The target is an ARF GTPase-activating protein GIT1 C-terminal domain-containing protein from Agaricomycetes incertae sedis, with the sequence: MTNGSKSDSSATSEGPDEAWAELKAQTEAIVYAIQSVLSGVRSPTPSPTLNENLTQIMTIVSSIVAVCKDNFPPGAQTQGEEILCELGEHANKLSEVQAQTEVSKEARQVIAKSSFAVANAMKGLIKL

The starting design is a 64-residue minibinder: DEEDEGETEEERRRRRWREVILRLGVRLFLVIIEGLLDVIDEDDREEYERAIERNRRFFREALS

Predicted structure:
Amino acid sequence: MTNGSKSDSSATSEGPDEAWAELKAQTEAIVYAIQSVLSGVRSPTPSPTLNENLTQIMTIVSSIVAVCKDNFPPGAQTQGEEILCELGEHANKLSEVQAQTEVSKEARQVIAKSSFAVANAMKGLIKL
Amino acid sequence: DEEDEGETEEERRRRRWREVILRLGVRLFLVIIEGLLDVIDEDDREEYERAIERNRRFFREALS
Repeated sequence: MTNGSKSDSSATSEGPDEAWAELKAQTEAIVYAIQSVLSGVRSPTPSPTLNENLTQIMTIVSSIVAVCKDNFPPGAQTQGEEILCELGEHANKLSEVQAQTEVSKEARQVIAKSSFAVANAMKGLIKL
Repeated sequence: DEEDEGETEEERRRRRWREVILRLGVRLFLVIIEGLLDVIDEDDREEYERAIERNRRFFREALS
């Protein structure tokens, strides 16, 4: 009977300090990826790496969602999930631009505005 | 009922949330606004300048 008690500890609360450390360590890479995208959309000439950079941003947003969804303060689960959904919707707009074969001036506007909306939505997470 | 107990894992979690999420939010905001106004149409610039200032105030207060 003492053998099967391995899954007890910290499976729920927080064993995953490593996930938080990973997200914290990725902060600079996340910043650099967004900076690279915004530098690329300042030019009317399509960047050959734009689609890859957009994918990196969407992946980083997914990482934020995955870490936060299990770690909301008590009583904030529904509100937090709504904010994460908002983040995902802005990332989805980036995916829509990625599906276009031409990066128009309007598409560059969408990229810049959706990136700002991601940063703006972070305020909701911070207030939790 | 059985409360945790004072600064427990919940307090640690809250502090970790604030340190990681606030830091990330501040860094994202600063990076995004550096390139934002160069891309935004002139018709929208004043709106985004005001939004940037509101966010700068928010983050300054959150850091204090």

The site is a largely helical face of the target, where nonpolar residues such as Trp20, Ile34, Phe116 and Met122 lie among charged ones such as Glu28, Lys113 and Lys123. The binder lays two helices against it. All structures and binding effects below are model predictions, and experiments might show otherwise.

Each variant is built on the current lead, the best design so far, and compared with it. Mutated residues always belong to the binder, and the partners they contact belong to the target.

## Variant 1: positions 12 and 36

As a result of lysine in place of Arg12 and isoleucine in place of Leu36, predicted affinity is neither gained nor lost. Neither residue at position 12 makes steady contact. Ile36, on the first helix, meets target Ala112 and Phe116 just as leucine does, suggesting that this patch accepts either isomer. The starting design remains the lead.

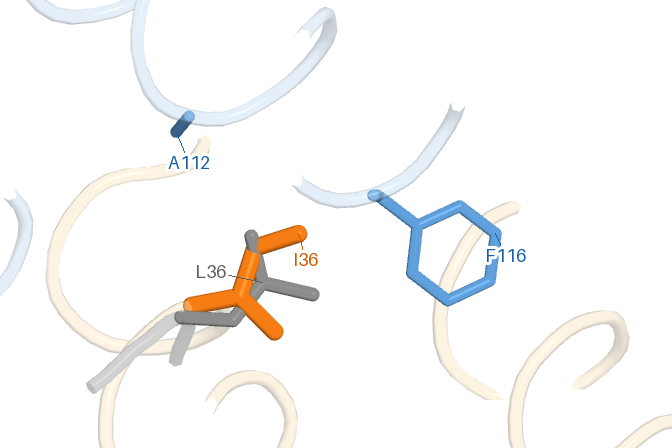
Isoleucine in place of binder Leu36 beside target Ala112 and Phe116, with the old side chain gray, the new one orange and target residues blue. Only one of the repeated predictions is pictured each time, with dashes for its possible hydrogen bonds; the text goes by what most predictions agree on, which may be fewer bonds.

## Variant 2: positions 35 and 58

The change to aspartate in place of Gly35 and tyrosine in place of Phe58 is about neutral for predicted binding. Where glycine only grazes target Arg42, aspartate forms a salt bridge and also touches Leu38. Tyr58 keeps the old ring's contacts with Lys123, Ile126 and Lys127. The new ion pair may barely repay the cost of shedding water. Neither mutation is kept.

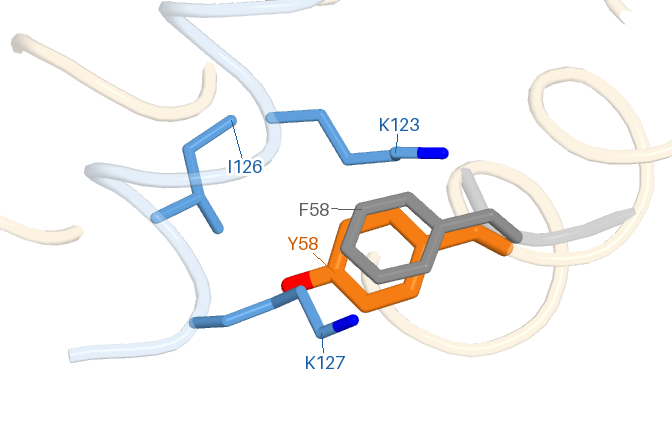
Tyrosine in place of binder Phe58, with target Lys123, Ile126 and Lys127.

## Variant 3: positions 17, 31 and 32

Phenylalanine in place of Trp17, with leucine in place of both Val31 and Ile32, yields a much looser binder in the model. The pose shifts. Phe17 retains target Cys68 and Asn71 but loses Trp20, Phe72 and Leu125. Leu31 has no steady partner, and Leu32 keeps only Ser115, giving up Ile34, Leu38 and Phe116. Lost nonpolar packing probably explains the result, though no single mutation can be blamed. The lead stands.

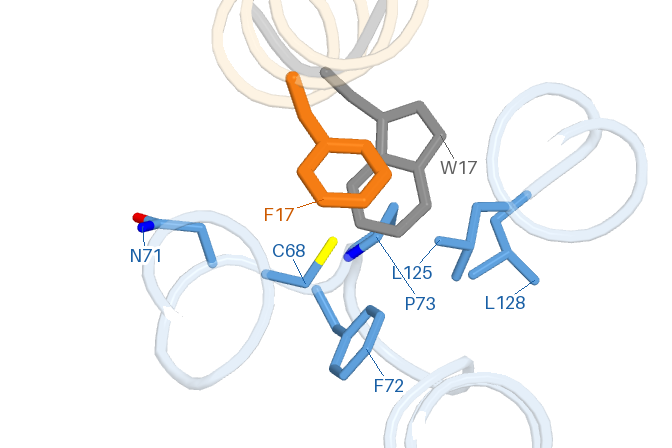
Phenylalanine in place of binder Trp17 near target Cys68, Asn71 and Phe72, with the old binder laid onto the new pose.

## Variant 4: positions 33, 48 and 55

Following aspartate in place of Ile33, arginine in place of Tyr48 and histidine in place of Asn55, predicted affinity decreases sharply. The model cannot place this variant reliably, so its contacts are unknown. In the lead, Ile33 and Tyr48 cover target Phe116, while Asn55 hydrogen-bonds to Asn120 and Lys123. Two charges plausibly make poor neighbors for that aromatic ring. The variant is dropped.

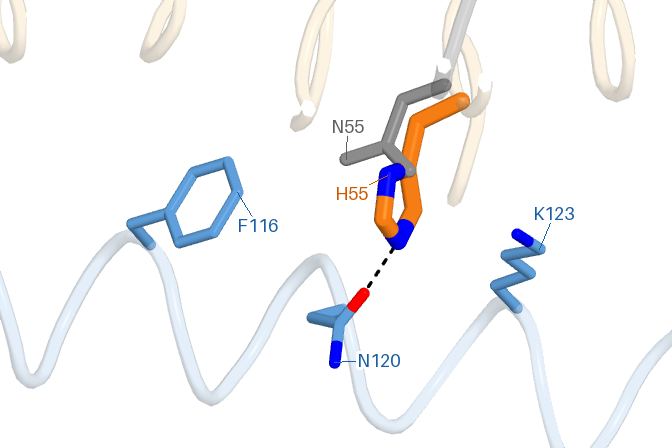
Histidine in place of binder Asn55, with target Phe116, Asn120 and Lys123.

## Variant 5: positions 23 and 32

Relative to the current lead, proline in place of Arg23 and methionine in place of Ile32 make the predicted interaction stronger. Proline makes no steady contact, but it removes a positive charge close to target Lys24. Met32 keeps isoleucine's partners, Ile34, Leu38, Ser115 and Phe116, and its flexible chain may fit them more comfortably. Either mutation could be responsible, and both enter the new lead.

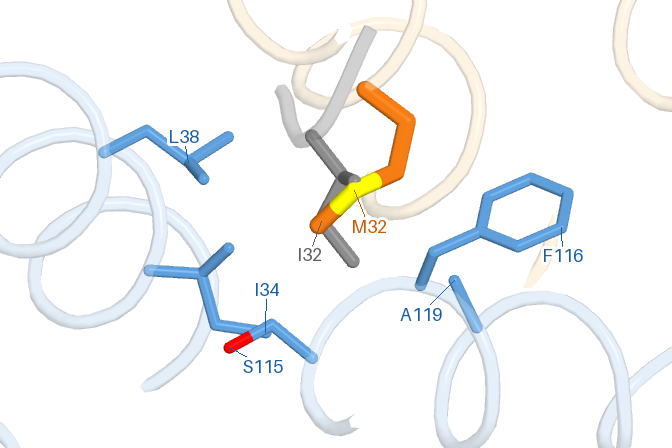
Methionine in place of binder Ile32, among target Ile34, Leu38, Ser115 and Phe116.

## Variant 6: positions 32 and 48

With arginine in place of Met32 and isoleucine in place of Tyr48, predicted binding goes down steeply. Arg32 leaves methionine's mostly nonpolar pocket and only brushes target Gln35 and Leu38, as might be expected of a charge that resists burial. Ile48, on the second helix, still touches Lys113 but no longer reaches Phe116. Both positions thus lose that ring, and neither mutation is kept.

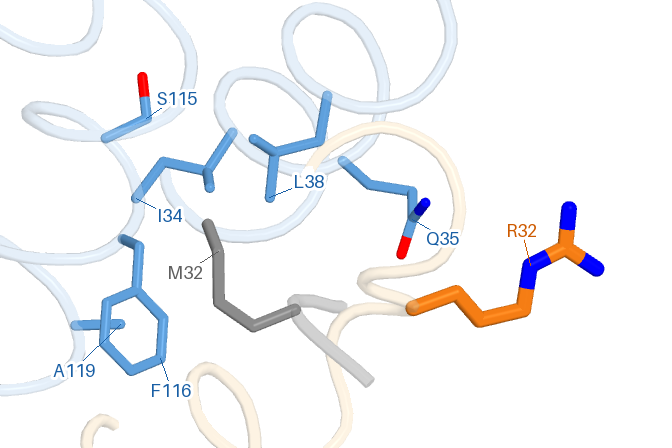
Arginine in place of binder Met32, near target Ile34, Gln35, Leu38 and Phe116.

## Variant 7: positions 32 and 48

As a result of phenylalanine in place of Met32 and glutamate in place of Tyr48, much predicted affinity is lost. Phe32 holds all of methionine's contacts and adds target Ala119. Glu48 loses Phe116 and scarcely meets Lys113, despite their opposite charges. The missing tyrosine ring is the likelier cause, although crowding by Phe32 cannot be excluded. The lead is unchanged.

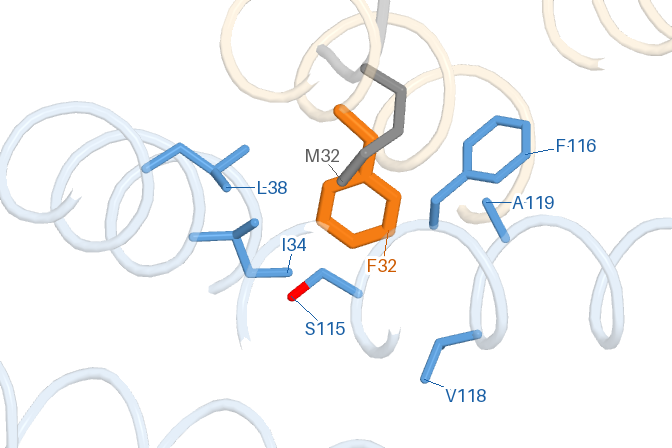
Phenylalanine in place of binder Met32, with target Ile34, Leu38, Phe116 and Ala119.

## Variant 8: positions 17 and 24

The change to threonine in place of Trp17 and tyrosine in place of Leu24 badly hurts predicted binding. Tryptophan spans target Trp20, Cys68, Asn71, Phe72, Leu125 and Ile126, whereas the small threonine holds nothing steadily. In the shifted pose, Tyr24 keeps Thr27 but trades the nonpolar Ile64 and Met122 for Lys24. Two neighboring hydrophobic anchors appear to be lost together, and the variant is set aside.

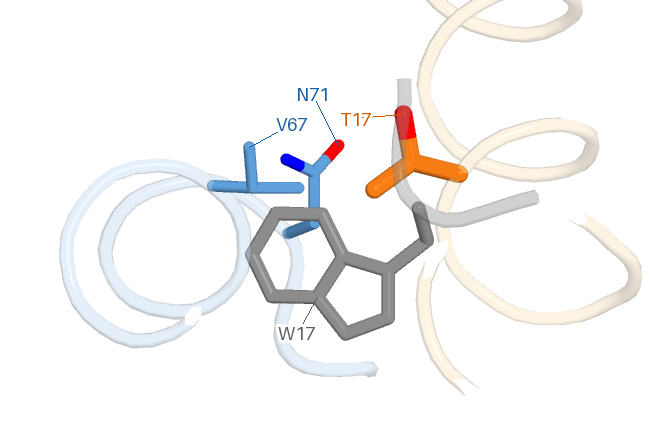
Threonine in place of binder Trp17 near target Val67 and Asn71, with the old binder laid onto the new pose.

## Variant 9: positions 38 and 59

Glutamine in place of Asp38 and tyrosine in place of Phe59 yield a binder predicted to be tighter. Gln38 replaces a salt bridge to target Arg42 with a hydrogen bond, so a negative charge seems dispensable here. Tyr59 lies against Lys123 and Ile126 as phenylalanine does. These contacts do not clearly explain the gain. Both mutations are carried forward.

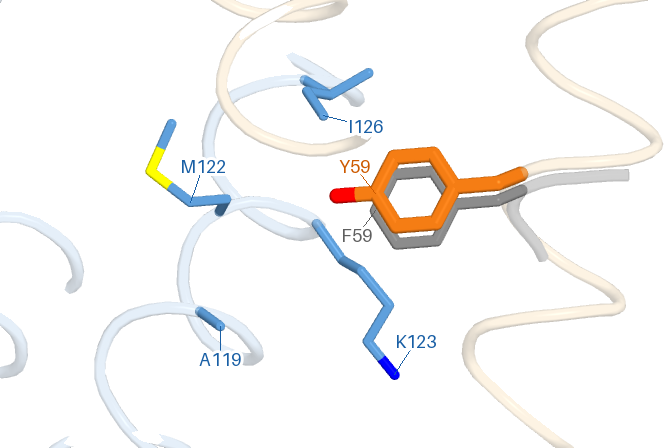
Tyrosine in place of binder Phe59, near target Lys123 and Ile126.

## Variant 10: positions 19 and 44

Following methionine in place of Glu19 and glycine in place of Asp44, predicted affinity decreases greatly. Position 19 only skims target Lys24 in either form. Gly44, however, gives up the salt bridge to Lys113, and glycine may also loosen the second helix. That makes it the more probable cause, though it is not tested alone. The lead stays.

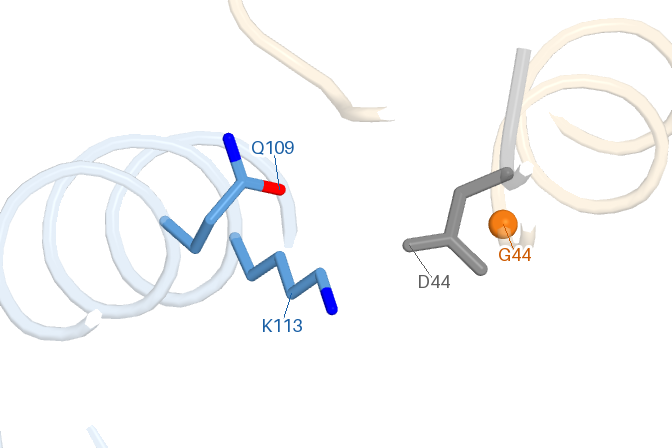
Glycine in place of binder Asp44, with target Gln109 and Lys113.

## Variant 11: positions 27, 58 and 59

Relative to the current lead, aspartate in place of Arg27, valine in place of Phe58 and phenylalanine in place of Tyr59 make the modelled interaction far weaker. Asp27 loses the salt bridge to target Glu28 and brings a like charge to its vicinity. The shorter Val58 no longer reaches Ile126, while Phe59 keeps tyrosine's contacts. Charge reversal and reduced packing may both contribute. None of the three is kept.

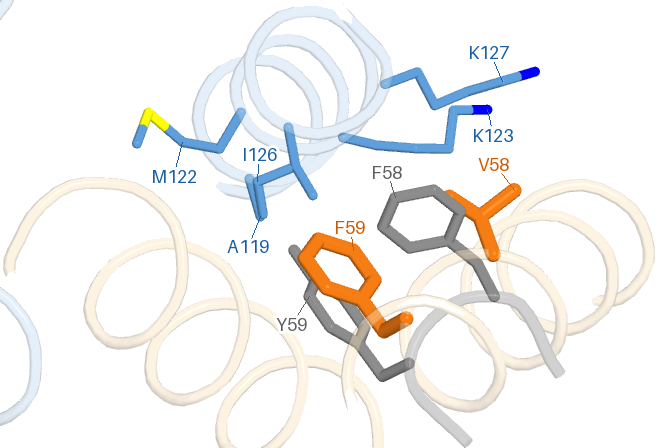
Phenylalanine in place of binder Tyr59 and valine in place of Phe58, near target Lys123, Ile126 and Lys127.

## Variant 12: positions 19 and 48

With arginine in place of Glu19 and lysine in place of Tyr48, predicted binding drops a long way. The pose moves, and Arg19 comes to rest on target Trp20. Lys48 barely reaches Ala112 and Phe116, and the target's Lys113 may repel it. Every replacement of Tyr48 so far accompanies a large loss, which points to its ring, although other mutations are always present. The lead is retained.

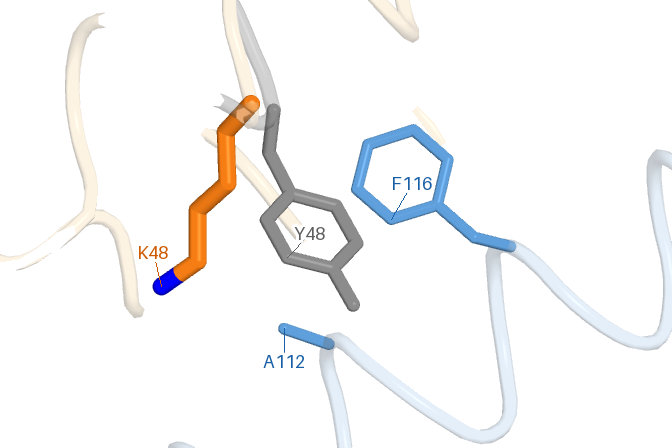
Lysine in place of binder Tyr48 near target Ala112 and Phe116, with the old binder laid onto the new pose.

## Variant 13: positions 32, 35 and 39

As a result of isoleucine in place of Met32, arginine in place of Gly35 and methionine in place of Val39, a great deal of predicted affinity is lost. The binder settles differently. Arg35 hydrogen-bonds to the backbone of target Pro48 and Thr49, Ile32 loses Ile34 and Leu38, and Met39 exchanges Val41, Arg42, Gln109 and Ala112 for Ile111. Isoleucine fits in the starting design, so the bulkier residues at 35 and 39 are likelier to force the move. The variant is discarded.

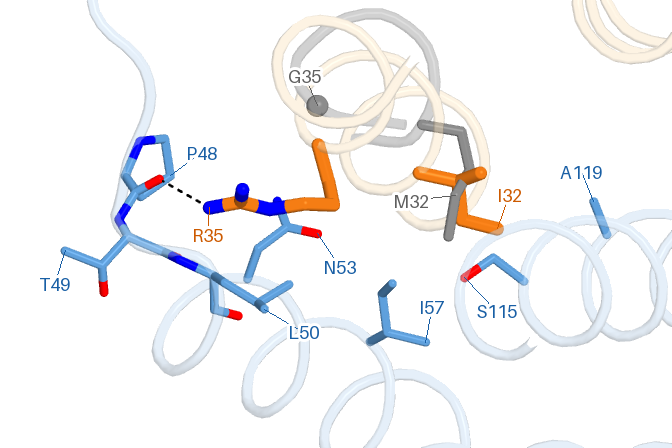
Isoleucine in place of binder Met32 and arginine in place of Gly35 near target Pro48, Thr49, Ile57 and Ser115, with the old binder laid onto the new pose.

## Variant 14: positions 20, 24 and 55

The change to threonine in place of Val20, isoleucine in place of Leu24 and aspartate in place of Asn55 is roughly neutral for predicted binding. Threonine, similar in shape to valine, keeps target Trp20, Leu23 and Lys24. Ile24 trades Ile64 for Leu23, and Asp55 trades a hydrogen bond with Asn120 for a salt bridge with Lys123. These exchanges may be small or may cancel. The lead does not change.

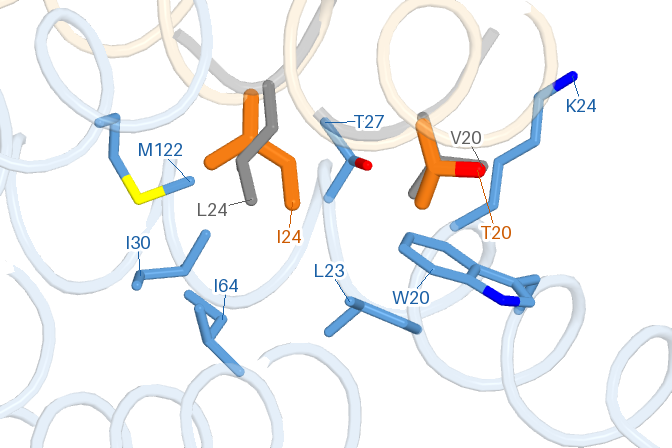
Isoleucine in place of binder Leu24 and threonine in place of Val20, near target Trp20, Leu23, Thr27 and Met122.

## Variant 15: positions 31 and 40

Isoleucine in place of Val31 and tryptophan in place of Ile40 yield a binder predicted to be looser. In an altered pose, Ile31 leaves target Val31, Ile34 and Gln35 for Asn53, Gln56 and Ile57. Trp40, in the connecting loop, leaves Lys113 for Leu38 and Arg108. The added bulk may not fit the original arrangement, and neither mutation is kept.

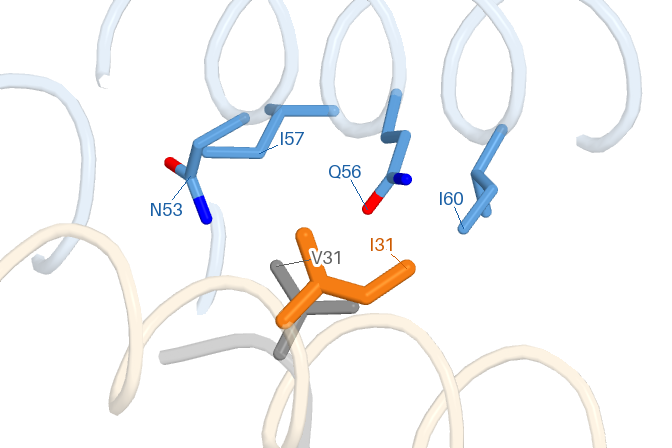
Isoleucine in place of binder Val31 near target Asn53, Gln56 and Ile57, with the old binder laid onto the new pose.

## Variant 16: positions 24 and 59

Following phenylalanine in place of Leu24 and valine in place of Tyr59, predicted affinity decreases. Phe24 keeps leucine's partners and adds target Ile30 and Ile60, but Val59 loses hold of Lys123 and Ile126. Either the lost ring outweighs the extra packing, or Phe24 is a strained fit. The lead stands.

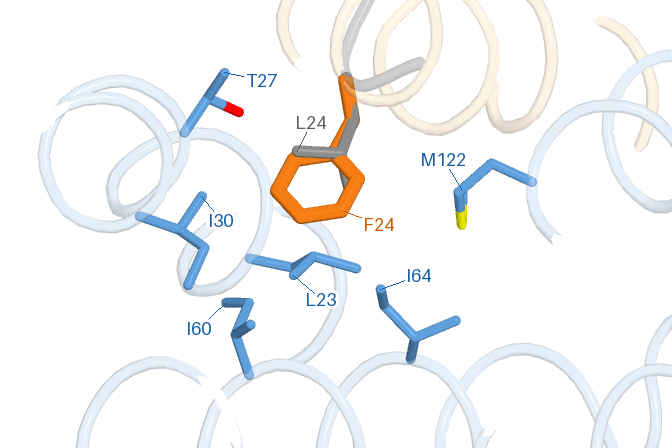
Phenylalanine in place of binder Leu24, among target Thr27, Ile30, Ile60, Ile64 and Met122.

## Variant 17: positions 17, 20 and 21

Relative to the current lead, phenylalanine in place of Trp17, threonine in place of Val20 and phenylalanine in place of Ile21 make the predicted interaction stronger. Phe21 keeps target Trp20 and Cys68 and extends to Ile64, Met122 and Leu125. Phe17 gives up Ile126 and a backbone hydrogen bond but gains packing with Pro73, Leu125 and Leu128. Thr20 stays against Trp20 and Lys24.

Phe17 also appears in the much weaker variant 3, so its effect seems to depend on its companions. Here a smaller ring at 17 may leave room for a larger residue one helical turn away. All three mutations enter the lead.

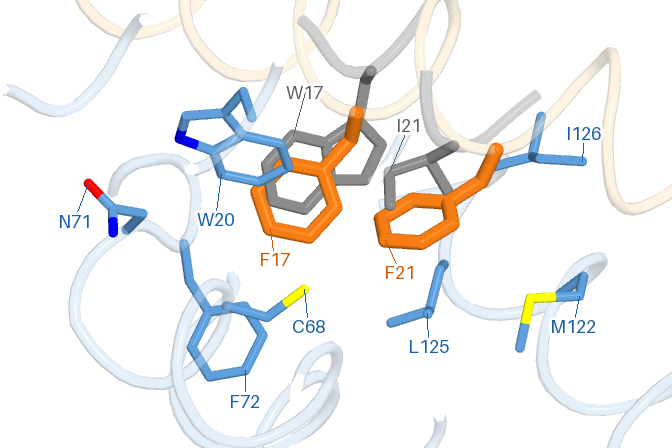
Phenylalanine in place of both binder Trp17 and Ile21, among target Trp20, Cys68, Phe72, Met122 and Leu125.

## Variant 18: positions 40 and 55

With valine in place of Ile40 and tyrosine in place of Asn55, predicted binding goes down. The shorter Val40 loses target Lys113 and only grazes Gln109 and Ala112. Tyr55 lies against Phe116, Asn120 and Lys123 but lacks the hydrogen bond to Asn120. Asp55 also lacks it in the roughly neutral variant 14, so tyrosine's bulk or the lost loop contact may matter more. Neither mutation is kept.

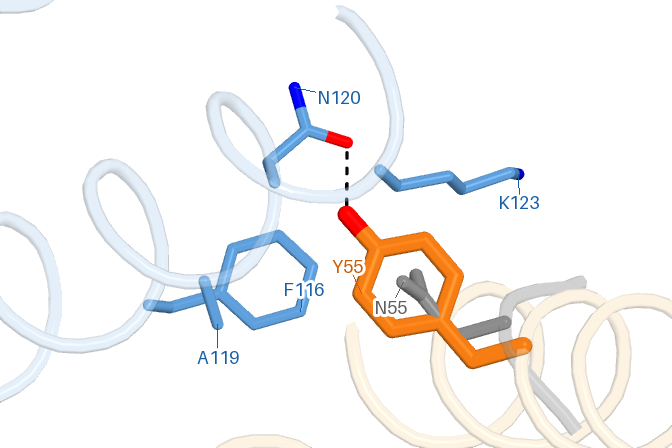
Tyrosine in place of binder Asn55, with target Phe116, Asn120 and Lys123.

## The resulting design

The best design overall is variant 17: DEEDEGETEEERRRRRFRETFLPLGVRLFLVMIEGLLQVIDEDDREEYERAIERNRRFYREALS

It differs from the start by Phe17, Thr20, Phe21, Pro23, Met32, Gln38 and Tyr59. Its interface is modelled with confidence, and it is predicted to bind far better than the starting design.

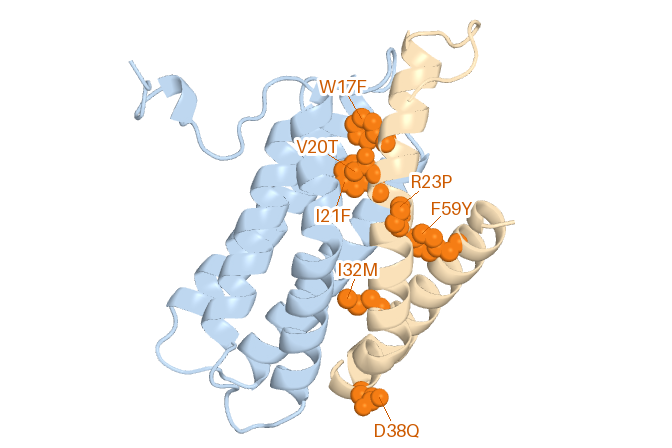
The whole final complex, with the target pale blue, the binder pale orange and side chains that differ from the start as orange spheres.

The predictions favor two well-filled hydrophobic regions. Paired aromatic rings at binder positions 17 and 21, with an aliphatic residue at 24, cover the surface around target Trp20, Cys68, Met122 and Leu125. Around target Phe116, they favor methionine at 32, leucine or isoleucine at 36 and tyrosine at 48. Aromatic residues at 58 and 59 extend the interface to target Ile126.

Among polar contacts, the predictions favor binder Arg27 opposite target Glu28, Asp44 opposite Lys113, Gln38 beside Arg42 and a small polar residue at 55. They disfavor charges at binder positions 32, 33 and 48, small replacements for the rings at 17, 48, 58 and 59, and large side chains at 35, 39 and 40, where added bulk accompanies a displaced binder. Because every variant combines mutations, these preferences are inferences from the series as a whole.